# A minibinder against a thioredoxin domain-containing protein

The target is a thioredoxin domain-containing protein from Bacteroidota.

Target sequence: MKFKILICIIFFIVSAQKSQSQNYQVYNFNQLEPLLNLKNDTTYVINFWATWCKPCIEEMPAFNQLHLNYISQKVAVILVSLDFGNNYQSRIYKFAQKHSLKPQIIILDDPKSNIWIDKVSPEWSGAIPATLIYNRNKRMFFEQSFNYKELEEKLKNFIE

Starting binder: QKKHPKIDFLKFQELLKEIKEKRLSKEEILEELKAFSRAQEGRPIPEEFLEEVAEIVYDYLFIQ

Predicted starting complex, target first:
């Protein structure tokens, strides 16, 4: 009986972990927009990407490293997937596992991109990769890819 | 980097609308995606994904 109880506890822990990692939050833009305008002490690094976007893929190590280096310093890295299609949850999950992506991943699923792109930044052409960095004092939008040094340099302008 | 490779996501959405309106086959979608990727800086849809992306586009537009 005691050994069966221990086995059940181990099984529950493993099952809970698998369940959480397969279901990213899906937002339309009205639901996402508050996340782009929070007024707290956290600096947000919001990256727009897709699994089929090669330059987005190539910059992911920079965002991984930024997340790991700054997670304890009130910096939140969030990867906003623009992936589409019936199986995007599974596709994004497999991609995140393959590339060991550590930042929070969410999905923006809103077909009115000609409307919401301008609302993210009036200077955004709609090209990806693109990154929004903001906190309560400062907001900058970057329509570019990054290596780690470039990304960290931009972040440092937001934190003290 | 002197140039920043990127995908024009807004133009990609316009391509999807055109594909749906013209009712392109999977093979025709693949050719359109190749042309789209060639027109972008750095050919941002990897060659190994082109057939997969074409299938995803077809299923998204015509199967659901």
């Amino acid at each position: 009986m005691k050994f069966k109880i221990l086995i059940c506890i181990i099984f529950f822990i493993v099952s809970a972990q698998k369940s959480q990692s397969q279901n990213y939050q899906v937002y339309n833009f009205n639901q996402l927009e508050p996340l782009l305008n929070l007024k707290n002490d956290t600096t947000y690094v919001i990256n727009f990407w897709a699994t089929w976007c090669k330059p987005c893929i190539e910059e992911m190590p920079a965002f991984n490293q930024l997340h790991l280096n700054y997670i304890s310093q009130k910096v939140a890295v969030i990867l906003v997937s623009l992936d589409f299609g019936n199986n995007y949850q599974s596709r994004i999950y497999k991609f995140a596992q393959k590339h060991s992506l550590k930042p929070q991943i969410i999905i923006l699923d809103d077909p009115k991109s000609n409307i919401w792109i301008d609302k993210v930044s009036p200077e955004w052409s709609g090209a990806i990769p693109a990154t929004l960095i903001y906190n309560r004092n400062k907001r900058m939008f970057f329509e570019q890819s990054f290596n780690y040094k470039e990304l960290e340099e931009k972040l440092k302008n937001f934190i003290e | 980097q002197k140039k920043h490779p990127k995908i024009d996501f807004l133009k990609f959405q316009e391509l999807l609308k055109e594909i749906k309106e013209k009712r392109l086959s999977k093979e025709e979608i693949l050719e359109e995606l190749k042309a789209f990727s060639r027109a972008q800086e750095g050919r941002p849809i990897p060659e190994e994904f082109l057939e997969e992306v074409a299938e995803i586009v077809y299923d998204y537009l015509f199967i659901q």

Every structure and effect described here comes from a computed prediction of the interface, and none was measured.

## The loops beside the target's W52 and K54

The first design carried I7T. In the binder's N-terminal loop, I7 had packed against the target's W52 and C53 and formed a backbone hydrogen bond with I128. Judged against the starting binder, the variant's predicted hold was looser. It could not be placed reliably on the target, but a small, polar threonine probably covers this nonpolar patch poorly.

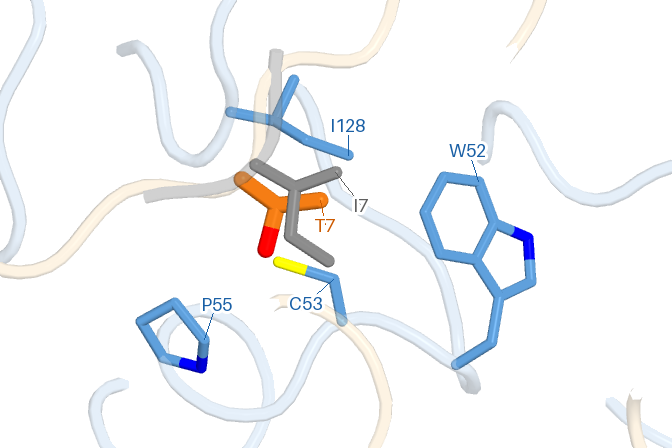
I7T beside the target's W52, C53, P55 and I128, with the old side chain gray, the new one orange and target residues blue. Only one of the repeated predictions is pictured each time, with dashes for its possible hydrogen bonds; the text goes by what most predictions agree on, which may be fewer bonds.

Next came K6V, D8H, P44L and E52D. The binder's K6 had lain against the target's A127 and formed a salt bridge with E143, while P44 touched P55 and hydrogen-bonded to the K54 backbone. Binder residues D8 and E52 only grazed the target. Predicted engagement faded, and no dependable pose emerged. Valine cannot form a salt bridge, although any of the four changes could have contributed.

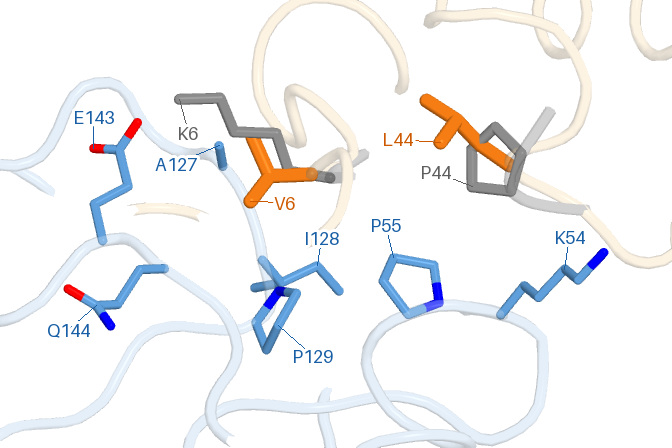
K6V and P44L near the target's K54, P55, A127 and E143.

## The surface around the target's F84 and W52

F12I changed a residue in the binder's first helix that rested on the target's W52 and F84. With it in place, the binder was predicted to roughly match the starting design, and the substitution was not kept. Isoleucine retained both partners, while the binder's L16 reached F84 and D59 gained a hydrogen bond involving the backbone with the target's N86. Nonpolar contact here apparently did not require a ring.

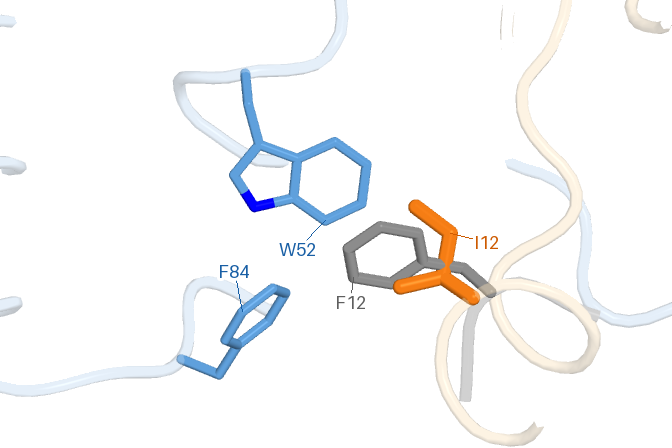
F12I with the target's W52 and F84.

In the binder's third helix, V57 also leaned on the target's F84. Adding V57Y was expected to weaken binding. The pose became uncertain, perhaps because tyrosine was too large for the space valine had filled.

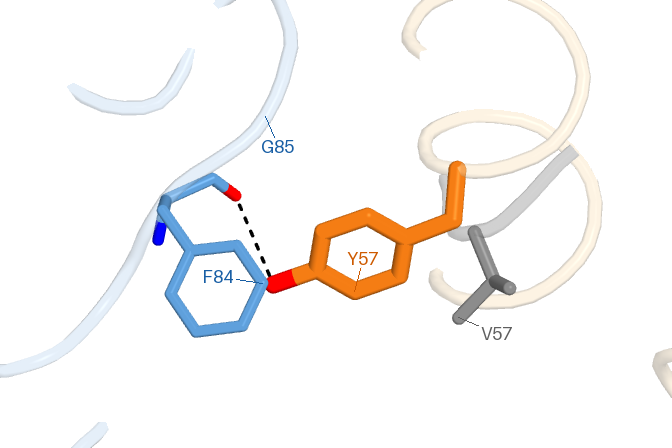
V57Y with the target's F84 and G85.

Another design combined Q13L, E52D, V53A and Q64N, at binder positions that had only brushed the target's S113, R91, W52 and N86, respectively. The set was a predicted setback for binding. No reliable pose was available, and such faint original contacts did not explain the loss.

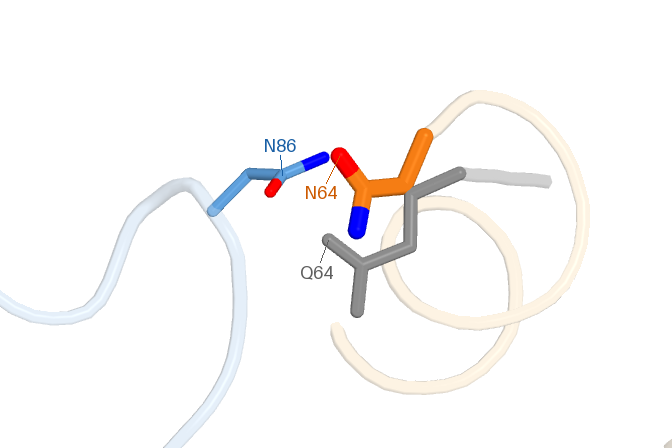
Q64N near the target's N86.

Q1R, I7M, F9Y and R43G followed. Besides I7 on its nonpolar patch, these affected F9, which sat among the target's W52, L82, S113 and W116 and hydrogen-bonded to the G126 backbone. The binder's Q1 and R43 had barely reached E150 and K54. The predicted hold was firmer, and this became the best design so far.

M7 and Y9 preserved their predecessors' contacts, and M7 also reached the target's P55, which P44 no longer touched. R1 and G43 had no stable partners. The binder's H4 gained a hydrogen bond to the target's S145 backbone, L16 met F84, and I45 met K54. Flexible methionine may have fitted the patch better, but its effect was not isolated.

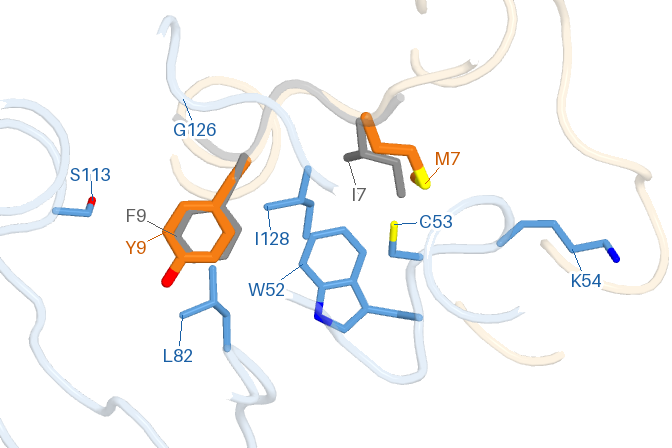
F9Y and I7M among the target's W52, C53, L82, S113, G126 and I128.

On this new background, V53H replaced a third-helix valine that packed against the target's W52. Engagement was predicted to fade. Histidine still touched W52, so the contacts alone gave no explanation, though a larger, more polar group may suit that spot less well.

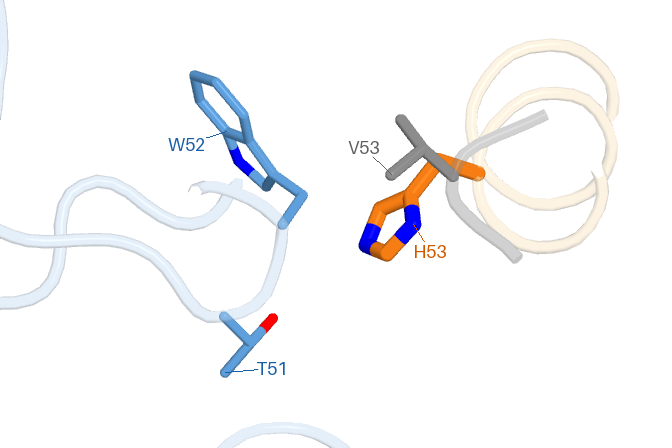
V53H with the target's T51 and W52.

P5S and F12W altered the binder's P5, which lay on the target's P55, and F12, which bridged W52 and F84. With both in place, the binder was predicted to fall far short of the best design so far. Its placement was unresolved. Serine may have loosened the loop, or tryptophan may have crowded a site that had accepted isoleucine.

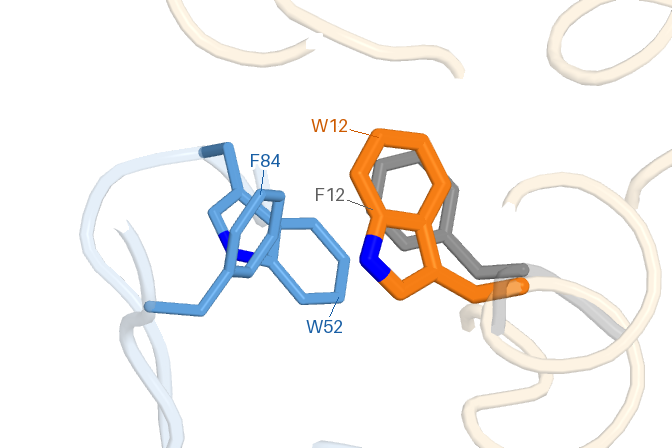
F12W with the target's W52 and F84.

## The binder's N-terminal segment and third helix

The next design carried H4N, K6L, L16F and I63H. The binder's H4 had touched the target's Q144 and bonded to S145, K6 had met A127 and paired with E143, L16 had rested on F84, and I63 had skimmed N86. Adding these was expected to make binding much weaker, and no trustworthy pose resulted. Losing the lysine's charge was again one possible cause among several.

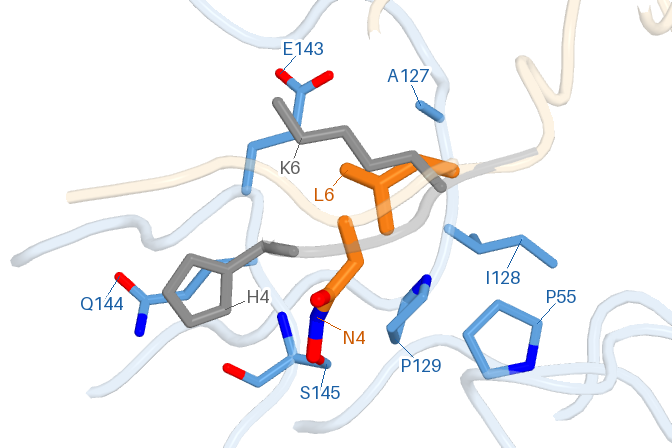
K6L and H4N near the target's A127, E143, Q144 and S145.

K6R, M7K, L10K and I45F were then combined. Along with the binder's K6 salt bridge and M7 patch, they involved L10, which packed against the target's S113, N114 and I117, and I45, which touched K54. Together they were a large predicted setback, with no clear pose. Arginine kept the charge at position 6, but lysines at 7 and 10 put charges where nonpolar side chains had packed, which was plausibly costly.

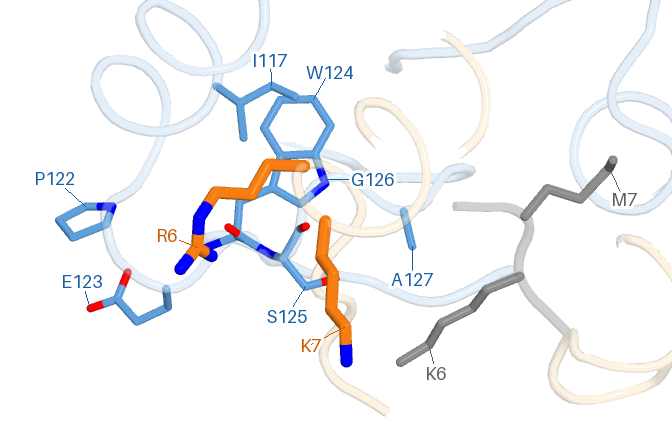
M7K and K6R laid onto the earlier design's pose, with the target's I117, W124, S125, G126 and A127.

E41Q and Y60F came next. The binder's loop residue E41 had no consistent partner, while Y60, in the third helix, lay over the target's F84 and G85. Judged against the best design so far, the predicted hold was much firmer, and both substitutions were carried forward.

Q41 still made no lasting contact, and F60 kept the same partners. The binder's M7 shifted from the target's C53 and P55 toward I128, Y9 left W52, and L10 and P44 gained backbone hydrogen bonds with G126 and K54. Dropping the hydroxyl may have suited the nonpolar F84 surface, but removing the charge at 41 could also have helped.

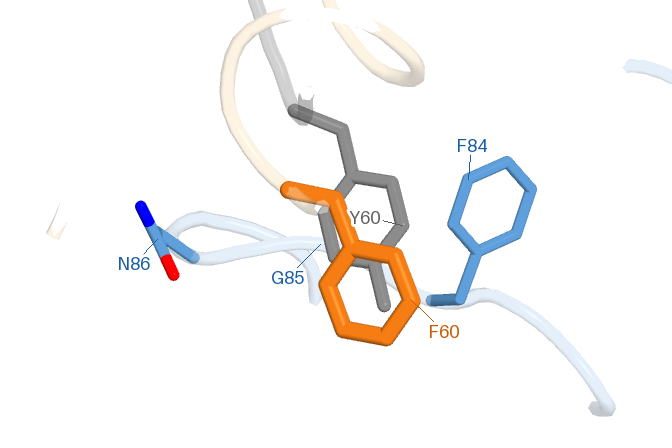
Y60F with the target's F84, G85 and N86.

H4L, Y9S, P44T and P46E changed four contacting residues. The binder's H4 had met the target's Q144 and S145, Y9 had packed against L82, W116 and I128 while bonding to G126, and both prolines had contacted K54. Predicted engagement faded sharply, leaving the pose in doubt. Serine would leave much of the tyrosine's space empty, a likely contributor.

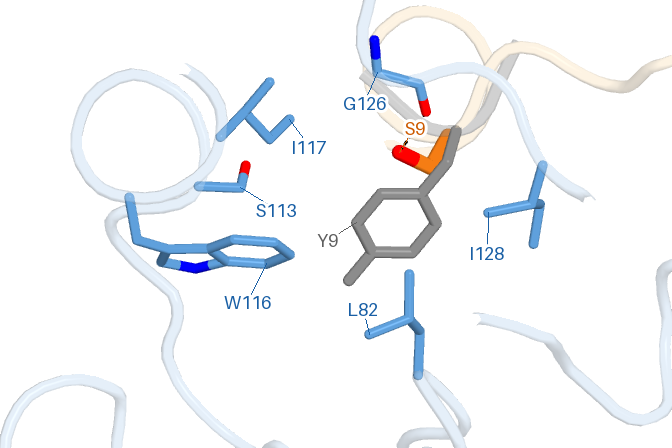
Y9S among the target's L82, S113, W116, I117, G126 and I128.

I56M and I63G replaced the binder's I56, which packed against the target's F84 and R91, and I63, which only grazed N86. With these in place, the binder was predicted to underperform the best design so far. M56 kept R91 but lost F84, and G63 had no regular contact. Although M7 regained C53, the L10 bond to G126 disappeared, as did a salt bridge between the binder's E52 and the target's R91. Branched isoleucine may have seated the helix better.

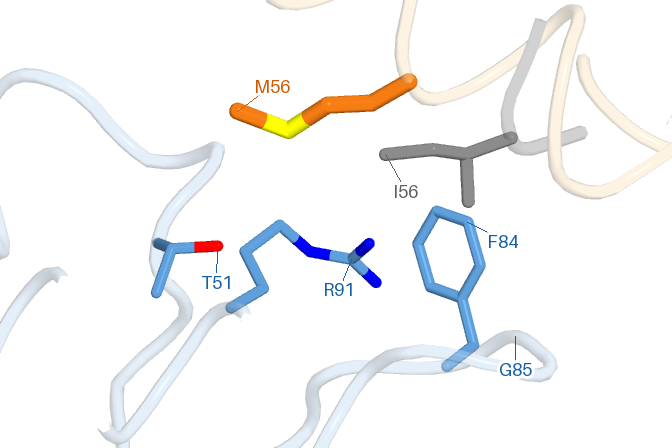
I56M with the target's T51, F84, G85 and R91.

H4F changed only the binder histidine that touched the target's Q144 and bonded to the S145 backbone. Adding it was expected to make binding much weaker. Phenylalanine kept Q144 but lost the hydrogen bond, while the binder's K6 stopped packing against E143, and I45 and F49 left W52. The histidine's polar ring probably helped anchor the binder in a way that a hydrocarbon ring could not.

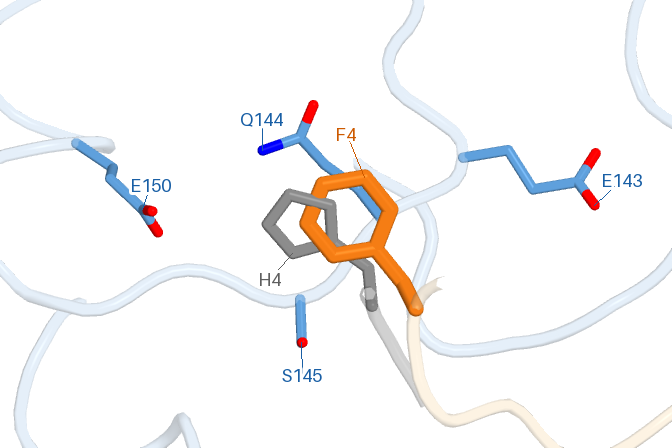
H4F with the target's E143, Q144, S145 and E150.

F12W, Q13L, V57A and D59I were introduced together. The binder's F12 had touched the target's W52 and F84, and V57 had touched F84, whereas Q13 and D59 only brushed S113 and N86. The combination was a large predicted setback and gave no reliable pose. Both designs containing F12W fared badly, consistent with crowding, but alanine at 57 could also have left a gap.

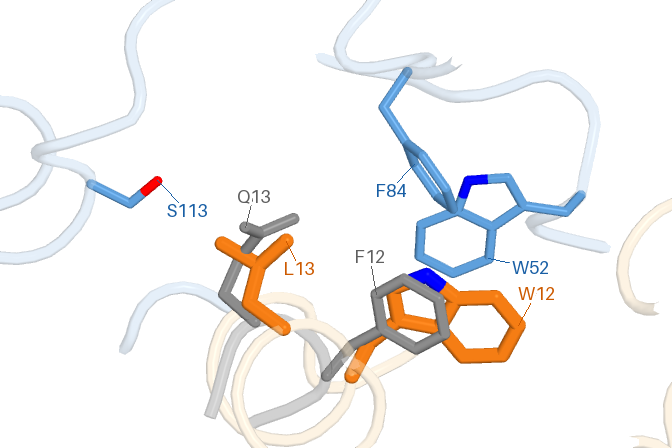
F12W and Q13L with the target's W52, F84 and S113.

## The target's R91 and K54

E52M replaced the binder glutamate that formed the salt bridge with the target's R91. The predicted hold was looser than that of the best design so far. Methionine merely grazed T51, and the backbone bonds to G126 and K54 from L10 and P44 were lost. The binder's M7 moved from I128 back to C53 and P55, and Y9 returned to W52. The charge pair had probably helped position the binder.

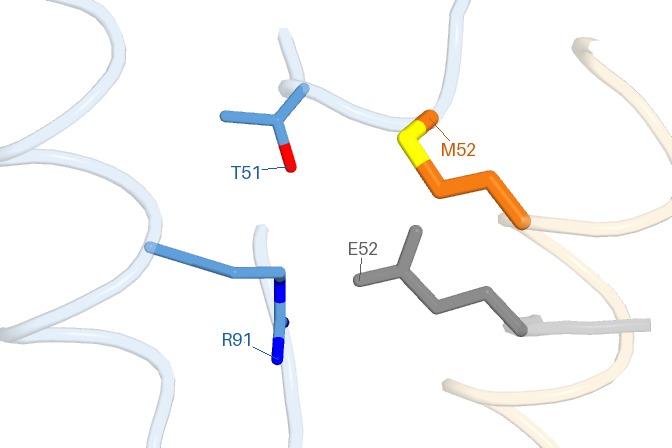
E52M with the target's T51 and R91.

P44G changed the binder's loop proline whose backbone hydrogen-bonded to the target's K54. Predicted engagement intensified greatly, and the substitution was kept. Glycine preserved that bond, the binder's P46 gained contact with W52, and M7 traded its packing on I128 for C53. The extra backbone freedom may have let the loop settle more closely onto the target.

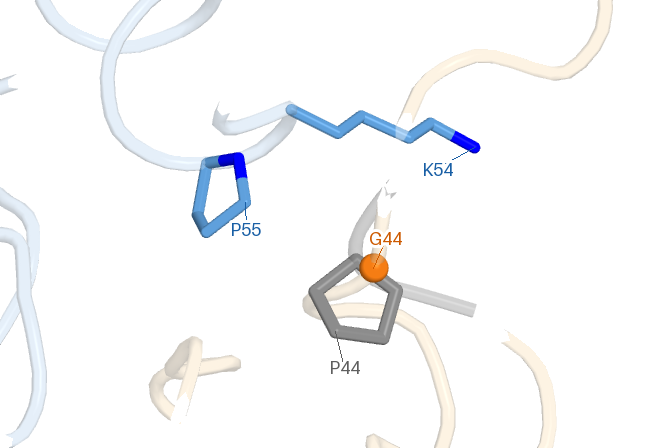
P44G with the target's K54 and P55.

## The whole interface

The best design overall carried Q1R, I7M, F9Y, E41Q, R43G, P44G and Y60F. It was predicted to bind far better than the starting binder, with a confidently modelled interface.

Final binder: RKKHPKMDYLKFQELLKEIKEKRLSKEEILEELKAFSRAQQGGGIPEEFLEEVAEIVYDFLFIQ

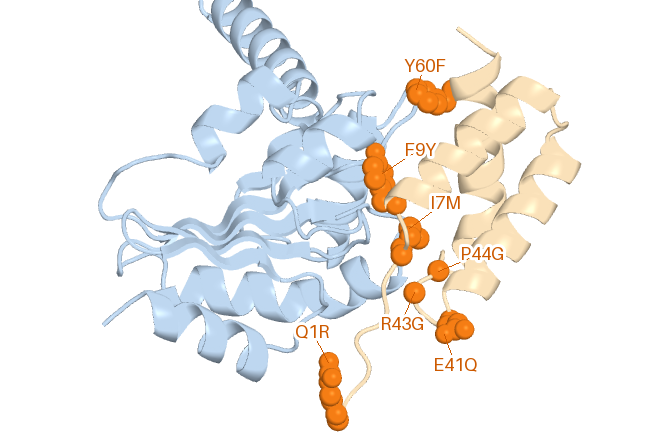
The final complex, with the target pale blue, the binder pale orange and side chains that differ from the start as orange spheres.

The predictions favor nonpolar coverage of the target's W52 and F84. In the final model, the binder's M7, I45, P46, F49 and V53 surrounded W52, while I56, V57 and F60 covered F84. F12 bridged the two, and isoleucine did about as well there. Y9 supplied an aromatic ring against the target's L82, W116 and I128, with L10 alongside on I117. Backbone hydrogen bonds tied binder positions 7, 9 and 44 to the target's I128, G126 and K54, and glycine was clearly preferred over proline at 44.

Around this core, the predictions favor histidine at binder position 4 for the target's S145 backbone and glutamate at 52 for R91. Lysine at 6 paired with E143, though it was never changed alone. The clearest things to avoid are swapping the polar residues at 4 and 52 for nonpolar ones, and placing threonine at 7, histidine at 53 or tyrosine at 57. Charges at 7 and 10, serine at 9, tryptophan at 12 and methionine at 56 also look unfavorable, but were tested only alongside other substitutions.